Researcher: The target is the Cupin 2 conserved barrel domain-containing protein from Bacteroidia.

Target sequence: MKGELNSKILVNRPDKQVVLTIIHKDTEIDSFQSDDSVTLFVVGGKLKLHTRKESIILKEGQLLKLHKKVNYSFTTWKETVFLLTIVNR

Starting nanobody: QVQLVESGGGLVQAGGSLRLSCAASGATSRLNMMTWFRQAPGKEREFVAAVQLIAGLTTYLPSVKGRFTISRDNAKNTVYLQMSSLKPEDTAVYYCGGKDINSNVFSDEDDYWGQGTQVTVSS

Predicted complex (target, then binder):
């Protein structure tokens, strides 16, 4: 038995983090919010991002810059791999 | 090289609340993720909630979503599980697990484990 997501830290500098995340089919990431500059890049699979106002679908190869201080939840239809790039300045 | 210590368990009436803590010590910069599991007598260990310690991504067992909240305090190297609206079926030993930054991203097993803390919910 394991958790619903796995991750790998690719870069961990004071001003920049890059986190690879693998989530299983039909998984929900409940909450993500950041004061930093965040981009999300889908390496494989398909990811649905939800806010209070809207939803956005990202397919393999697509990138989105997330709005600061907005709460997102993420859902999938299949195993999905994505990168979060977080810049803290 | 990383030690995990759970606390906060106890006996509580149904509908009540508890906050569990998992304090990490040692080489804590090596922690990638922390996860709460639980195990009731005669049952297999069950995933409850997880948090990725850099990005803050969280996920939950569906049956506890809305009732349990995982959170972290990076300054204290501690992860919390706030449990509310507790039910007798939540009775279990709760374990904190941690994944090392060098762990295989496809691995099903955590690298570090605490000793567990008992939660008992009476009707």
């Amino acid at each position: 038995m394991k958790g619903e997501l796995n991750s790998k830290i690719l870069v961990n500098r004071p001003d920049k983090q890059v986190v690879l995340t693998i989530i299983h089919k039909d998984t929900e990431i409940d909450s993500f919010q950041s004061d930093d500059s965040v981009t999300l890049f889908v390496v494989g699979g398909k990811l649905k991002l939800h806010t209070r106002k809207e939803s956005i679908i990202l397919k393999e190869g697509q990138l989105l810059k997330l709005h600061k201080k907005v709460n997102y939840s993420f859902t999938t239809w299949k195993e999905t791999v994505f990168l979060l790039t977080i810049v803290n300045r | 090289q990383v030690q995990l210590v759970e606390s906060g368990g106890g006996l509580v009436q149904a509908g009540g609340s508890l906050r569990l803590s998992c304090a990490a010590s040692g080489a804590t910069s090596r922690l990638n993720m922390m996860t709460w599991f639980r195990q009731a007598p005669g049952k297999e260990r069950e995933f409850v909630a997880a948090v990725q310690l850099i990005a803050g991504l969280t996920t939950y067992l569906p049956s506890v979503k809305g009732r349990f909240t995982i959170s972290r305090d990076n300054a204290k190297n501690t992860v919390y599980l706030q449990m509310s609206s507790l039910k007798p079926e939540d009775t279990a030993v709760y374990y904190c697990g941690g994944k090392d930054i060098n762990s295989n991203v496809f691995s099903d097993e955590d690298d570090y484990w605490g000793q567990g803390t008992q939660v008992t919910v009476s009707s």

Modeller: All structures and binding outcomes here are computed predictions, not laboratory measurements.

Researcher: Numbering each chain sequentially, the first trial is Gln52Ser/Ser103Tyr in the binder. Gln52 in CDR2 rests against target Val19, while Ser103 in CDR3 grazes target Lys8. What happens?

Modeller: Predicted binding is far weaker, so the starting nanobody remains the working design. No reliable bound arrangement emerges, and neither change can be blamed alone.

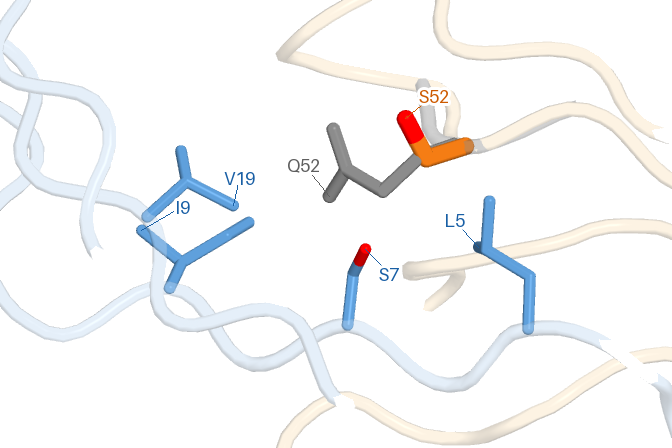
Gln52Ser near target Ser7 and Val19, with the old side chain gray, the new one orange and target residues blue. Throughout, dashed lines are the polar contacts of just the one model drawn; the description keeps to bonds found in a majority of the models.

Researcher: What about Leu57Arg? This CDR2 leucine nestles among target Thr21, Ile29, Phe32, Phe82 and Leu84.

Modeller: The variant is predicted to bind far more weakly and cannot be placed with confidence. That largely hydrophobic pocket probably offers nothing to compensate for burying a charge.

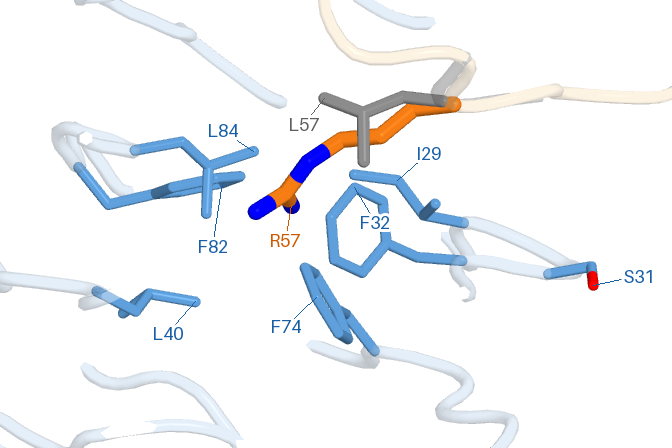
Leu57Arg overlaid on the working design's pose, beside target Ile29, Phe32 and Phe82.

Researcher: In CDR1, Asn32 hydrogen-bonds to the backbone and side chain of target Ser7 and touches target Ile9. How does Asn32Asp fare?

Modeller: It is inferior by the score. Aspartate keeps the other contacts but loses the bond to Ser7's backbone, plausibly because it lacks asparagine's amide donor.

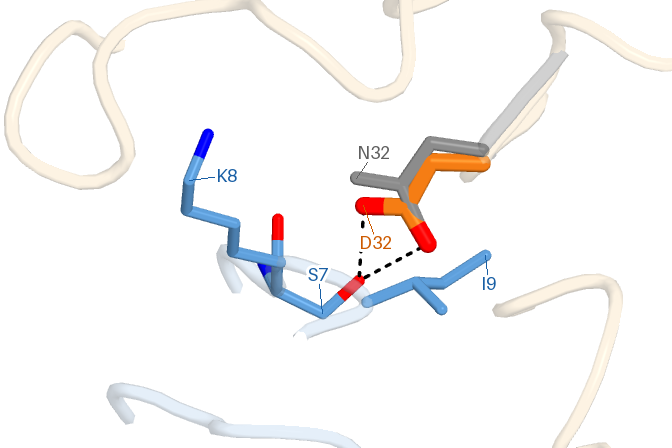
Asn32Asp with target Ser7, Lys8 and Ile9.

Researcher: And Leu57Met, back in the pocket around target Phe32 and Phe82?

Modeller: Predicted binding is about the same, so leucine stays. Methionine meets the same residues, suggesting that a flexible nonpolar chain also fits. Elsewhere, binder Thr58 gains a backbone bond to target Ser31, while binder Asp110 comes near the similarly charged target Glu4.

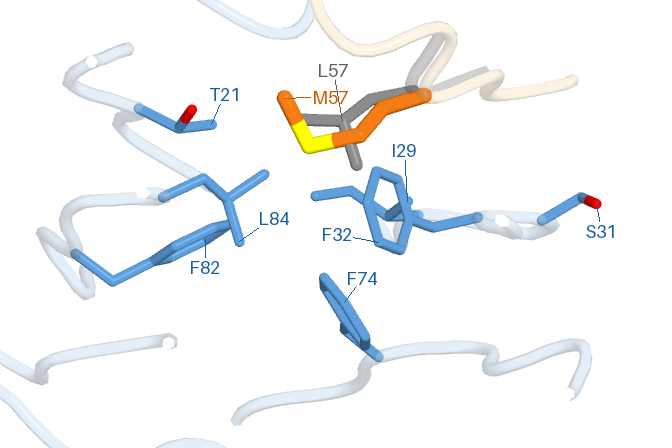
Leu57Met among target Thr21, Ile29, Phe32, Phe82 and Leu84.

Researcher: Asp108 in CDR3 lies against target Lys2. What does Asp108Ser do?

Modeller: The score hardly moves, and the change is not kept. Serine only brushes target Glu4, so the aspartate's contact seems to contribute little.

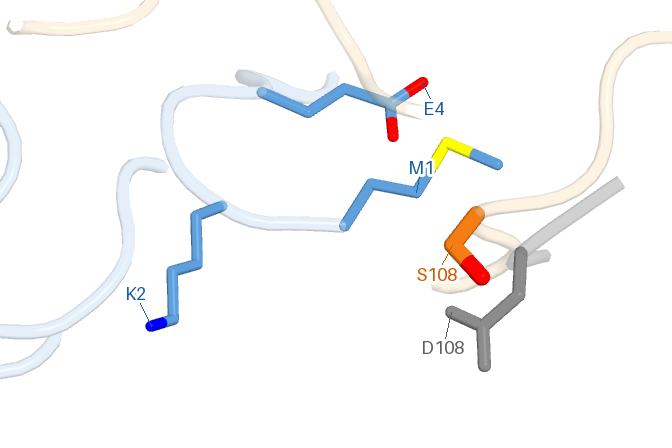
Asp108Ser near target Met1, Lys2 and Glu4.

Researcher: Ile54Trp replaces a CDR2 residue touching target Ile9, Gln17 and Val19. What follows?

Modeller: It is predicted to bind more weakly. Tryptophan retains only Ile9, and binder Asn32 loses its own contact with that residue. Despite new hydrogen bonds elsewhere, the bulky ring probably fits this patch poorly.

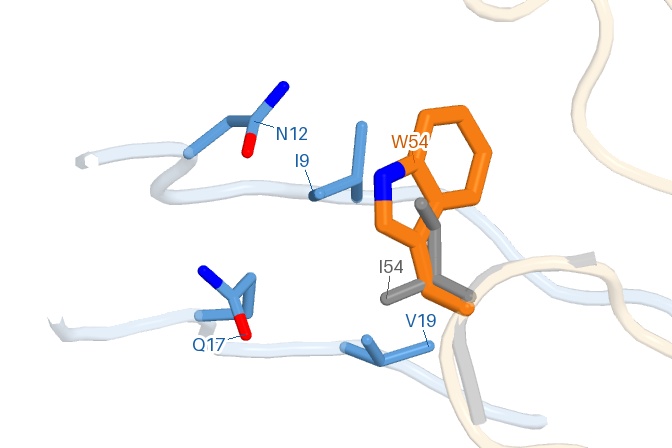
Ile54Trp beside target Ile9, Gln17 and Val19.

Researcher: How about Gly56Asn/Lys99Ser? Gly56 in CDR2 skims target Ser31, and Lys99 in CDR3 just reaches target Asn6.

Modeller: The pair is inferior by the score. Asn56 still skims Ser31, Ser99 grazes target Lys2, and binder Asp108 loses its packing there. These marginal contacts do not explain the decline.

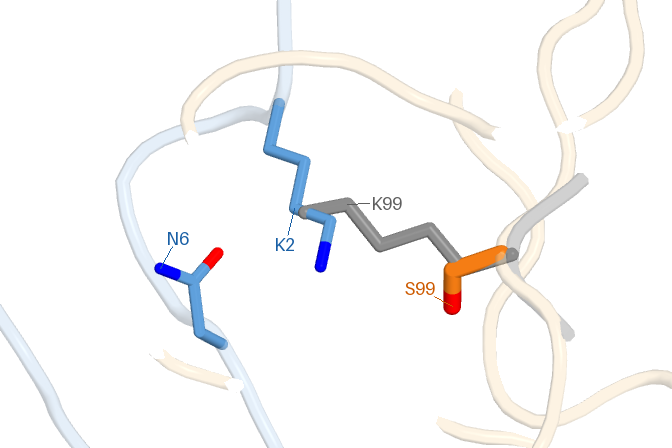
Lys99Ser with target Lys2 and Asn6.

Researcher: Next is Val105Ile/Asp108Tyr in CDR3. Val105 bonds through its backbone to target Asn6 and lies against target Asn6, Ser7, Lys8 and Ile22. Asp108 touches target Lys2.

Modeller: Predicted binding is stronger, and this becomes the working design. Ile105 keeps valine's contacts and adds target Leu20. Tyr108 meets target Met1, Asn6 and His24, hydrogen-bonding to the histidine, and binder Ser107 gains a backbone bond to Asn6. The larger side chains may cover this surface more fully, though their separate contributions are unknown.

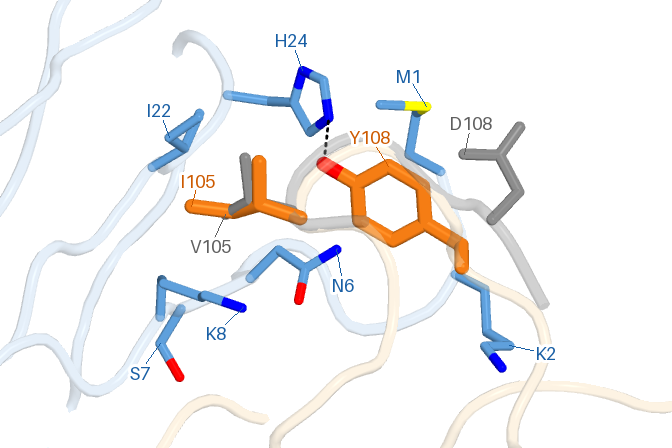
Val105Ile/Asp108Tyr near target Met1, Asn6, Ile22 and His24.

Researcher: Thr58 in CDR2 pairs backbone to backbone with target Asp30. Does Thr58Asn matter?

Modeller: It scores about level with the working design, and threonine stays. The hydrogen bond persists, as is reasonable for one that uses no side-chain atoms.

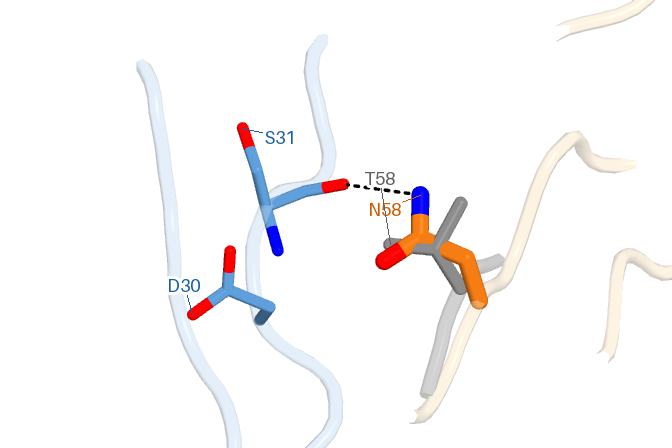
Thr58Asn beside target Asp30 and Ser31.

Researcher: What about Asn32Thr, replacing the amide that bonds to target Ser7?

Modeller: Predicted binding is weaker. Threonine still touches target Ile9 but makes no hydrogen bond to Ser7, perhaps because its shorter, branched side chain cannot reach.

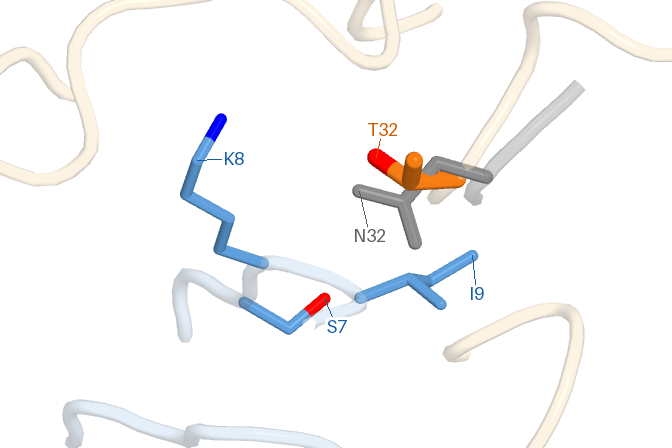
Asn32Thr with target Ser7, Lys8 and Ile9.

Researcher: Asp110 in CDR3 has no consistent contact with the target. How does Asp110Tyr do?

Modeller: It is superior by the score and joins the working design. Tyr110 also lacks a stable partner in this prediction, although binder Lys99 gains a hydrogen bond to target Asn6. Removing a negative charge near target Glu4 might help, but the contacts leave the cause uncertain.

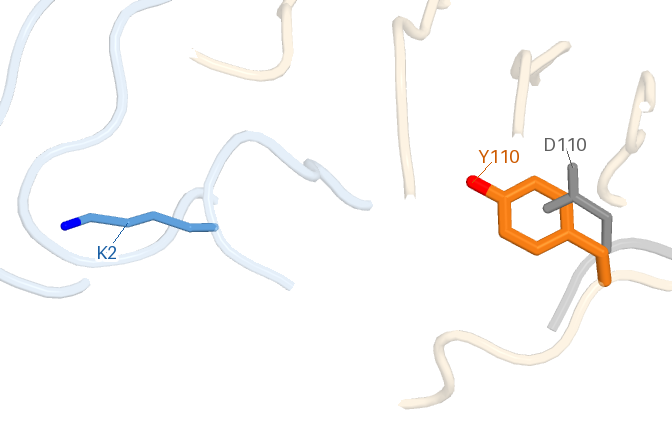
Asp110Tyr shown with target Lys2.

Researcher: And Met33Ile, where the CDR1 methionine sits against target Leu5 and Asn6?

Modeller: This variant is predicted to bind more tightly, so the change is carried forward. Isoleucine touches the same residues, leaving no obvious explanation. Its stiffer side chain may give up less freedom on binding.

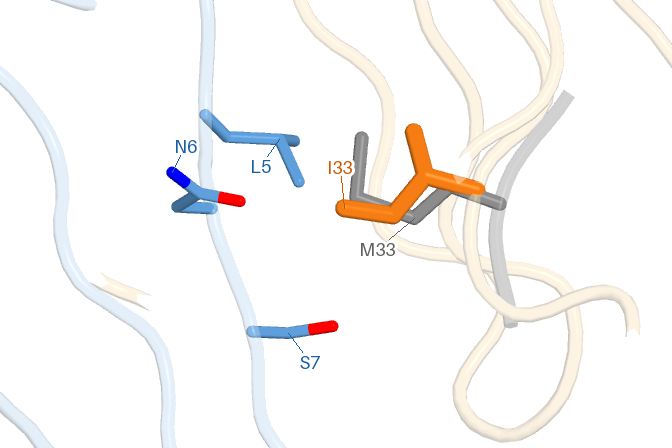
Met33Ile beside target Leu5, Asn6 and Ser7.

Researcher: Phe106 in CDR3 leans on target Ile22. What comes of Phe106Tyr?

Modeller: Predicted binding is essentially unchanged, and phenylalanine stays. The ring still meets Ile22, and the added hydroxyl apparently finds no useful partner.

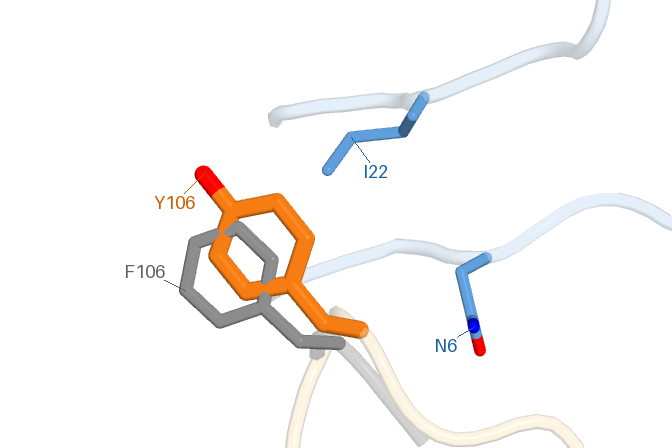
Phe106Tyr near target Asn6 and Ile22.

Researcher: Consider Leu57Arg/Asn102Val. Leu57 occupies the target's hydrophobic pocket, while Asn102 in CDR3 scarcely reaches target Lys8.

Modeller: That is far inferior by the score, with no trustworthy placement of the binder. Leu57Arg alone has a similar effect, so the arginine is probably enough to explain it. Little can be said about Val102.

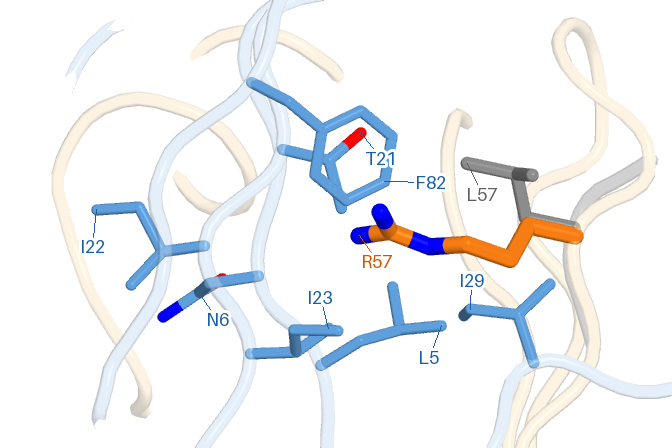
Leu57Arg overlaid on the working design's pose, near target Thr21, Ile29 and Phe82.

Researcher: What does Asn32Arg do where asparagine engages target Ser7 and Ile9?

Modeller: Predicted binding is far weaker. Arginine bonds to target Asn6 and the Ser7 backbone but loses the Ser7 side-chain bond and the Ile9 contact. A long, charged residue seems ill suited to a site that accommodates a compact amide.

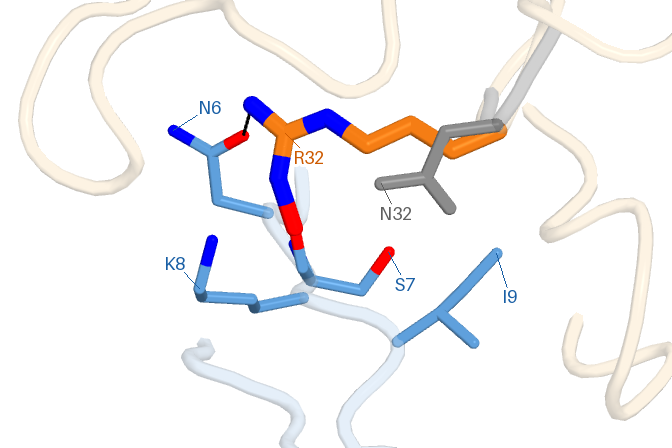
Asn32Arg with target Asn6, Ser7 and Ile9.

Researcher: And Asn32Gln/Lys99Asn? Asn32 bonds to target Ser7, and Lys99 now both touches and bonds to target Asn6.

Modeller: The pair is predicted to bind much more weakly. Gln32 still touches Ser7 but bonds instead to target Ile9's backbone. Asn99 bonds to Asn6 and the Ser7 backbone, and several other contacts shift. Glutamine's extra length may misplace the amide, but this trial cannot separate the changes.

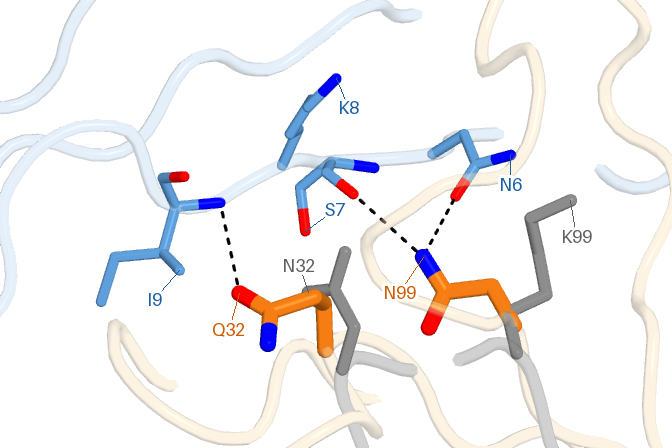
Asn32Gln/Lys99Asn near target Asn6, Ser7 and Ile9.

Researcher: How about Leu57Ile/Tyr110Asn? Leu57 fills the pocket that includes target Thr21, and in the current working design Tyr110 hydrogen-bonds to target Glu4.

Modeller: Predicted binding is weaker. Ile57 stays in the pocket but loses Thr21, Asn110 has no lasting target contact, and binder Phe106 leaves target Ile22. Altered branching, the lost tyrosine bond or both could be responsible.

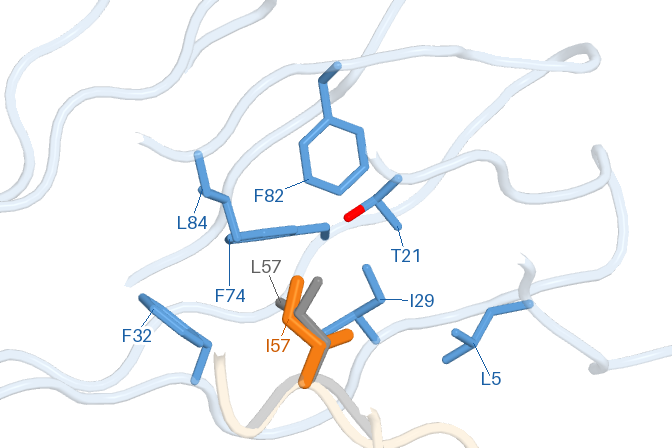
Leu57Ile among target Thr21, Ile29, Phe32, Phe82 and Leu84.

Researcher: Which design is best overall?

Modeller: The working design carrying Met33Ile/Val105Ile/Asp108Tyr/Asp110Tyr. It is predicted to bind far more tightly than the starting nanobody, and its interface is modelled with confidence.

Final sequence: QVQLVESGGGLVQAGGSLRLSCAASGATSRLNIMTWFRQAPGKEREFVAAVQLIAGLTTYLPSVKGRFTISRDNAKNTVYLQMSSLKPEDTAVYYCGGKDINSNIFSYEYDYWGQGTQVTVSS

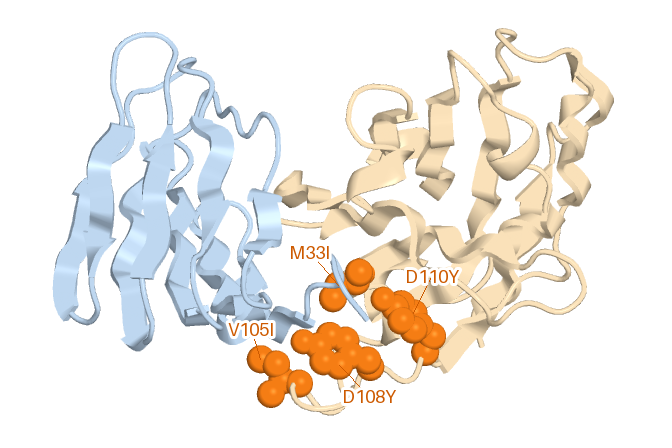
The final complex, with the target pale blue, the binder pale orange and side chains that differ from the start as orange spheres.

Researcher: What does this target want from a binder?

Modeller: The predictions favor leucine or methionine at binder position 57, in the pocket around target Ile29, Phe32 and Phe82. At position 32 they favor asparagine, whose short amide engages both the backbone and side chain of target Ser7. Isoleucine is preferred to methionine at 33 and to tryptophan at 54.

In CDR3, they favor Ile105 and Tyr108 together, covering target Asn6, Leu20, Ile22 and His24, and tyrosine over aspartate at 110. Backbone hydrogen bonds from binder positions 58, 101, 105 and 107 also support the modelled interface. Position 58 accepts threonine or asparagine, and 106 phenylalanine or tyrosine.

They argue most strongly against arginine at 57 or 32, and also against aspartate or threonine at 32. New hydrogen bonds alone are a poor guide, since several variants gain them and still have weaker predicted binding.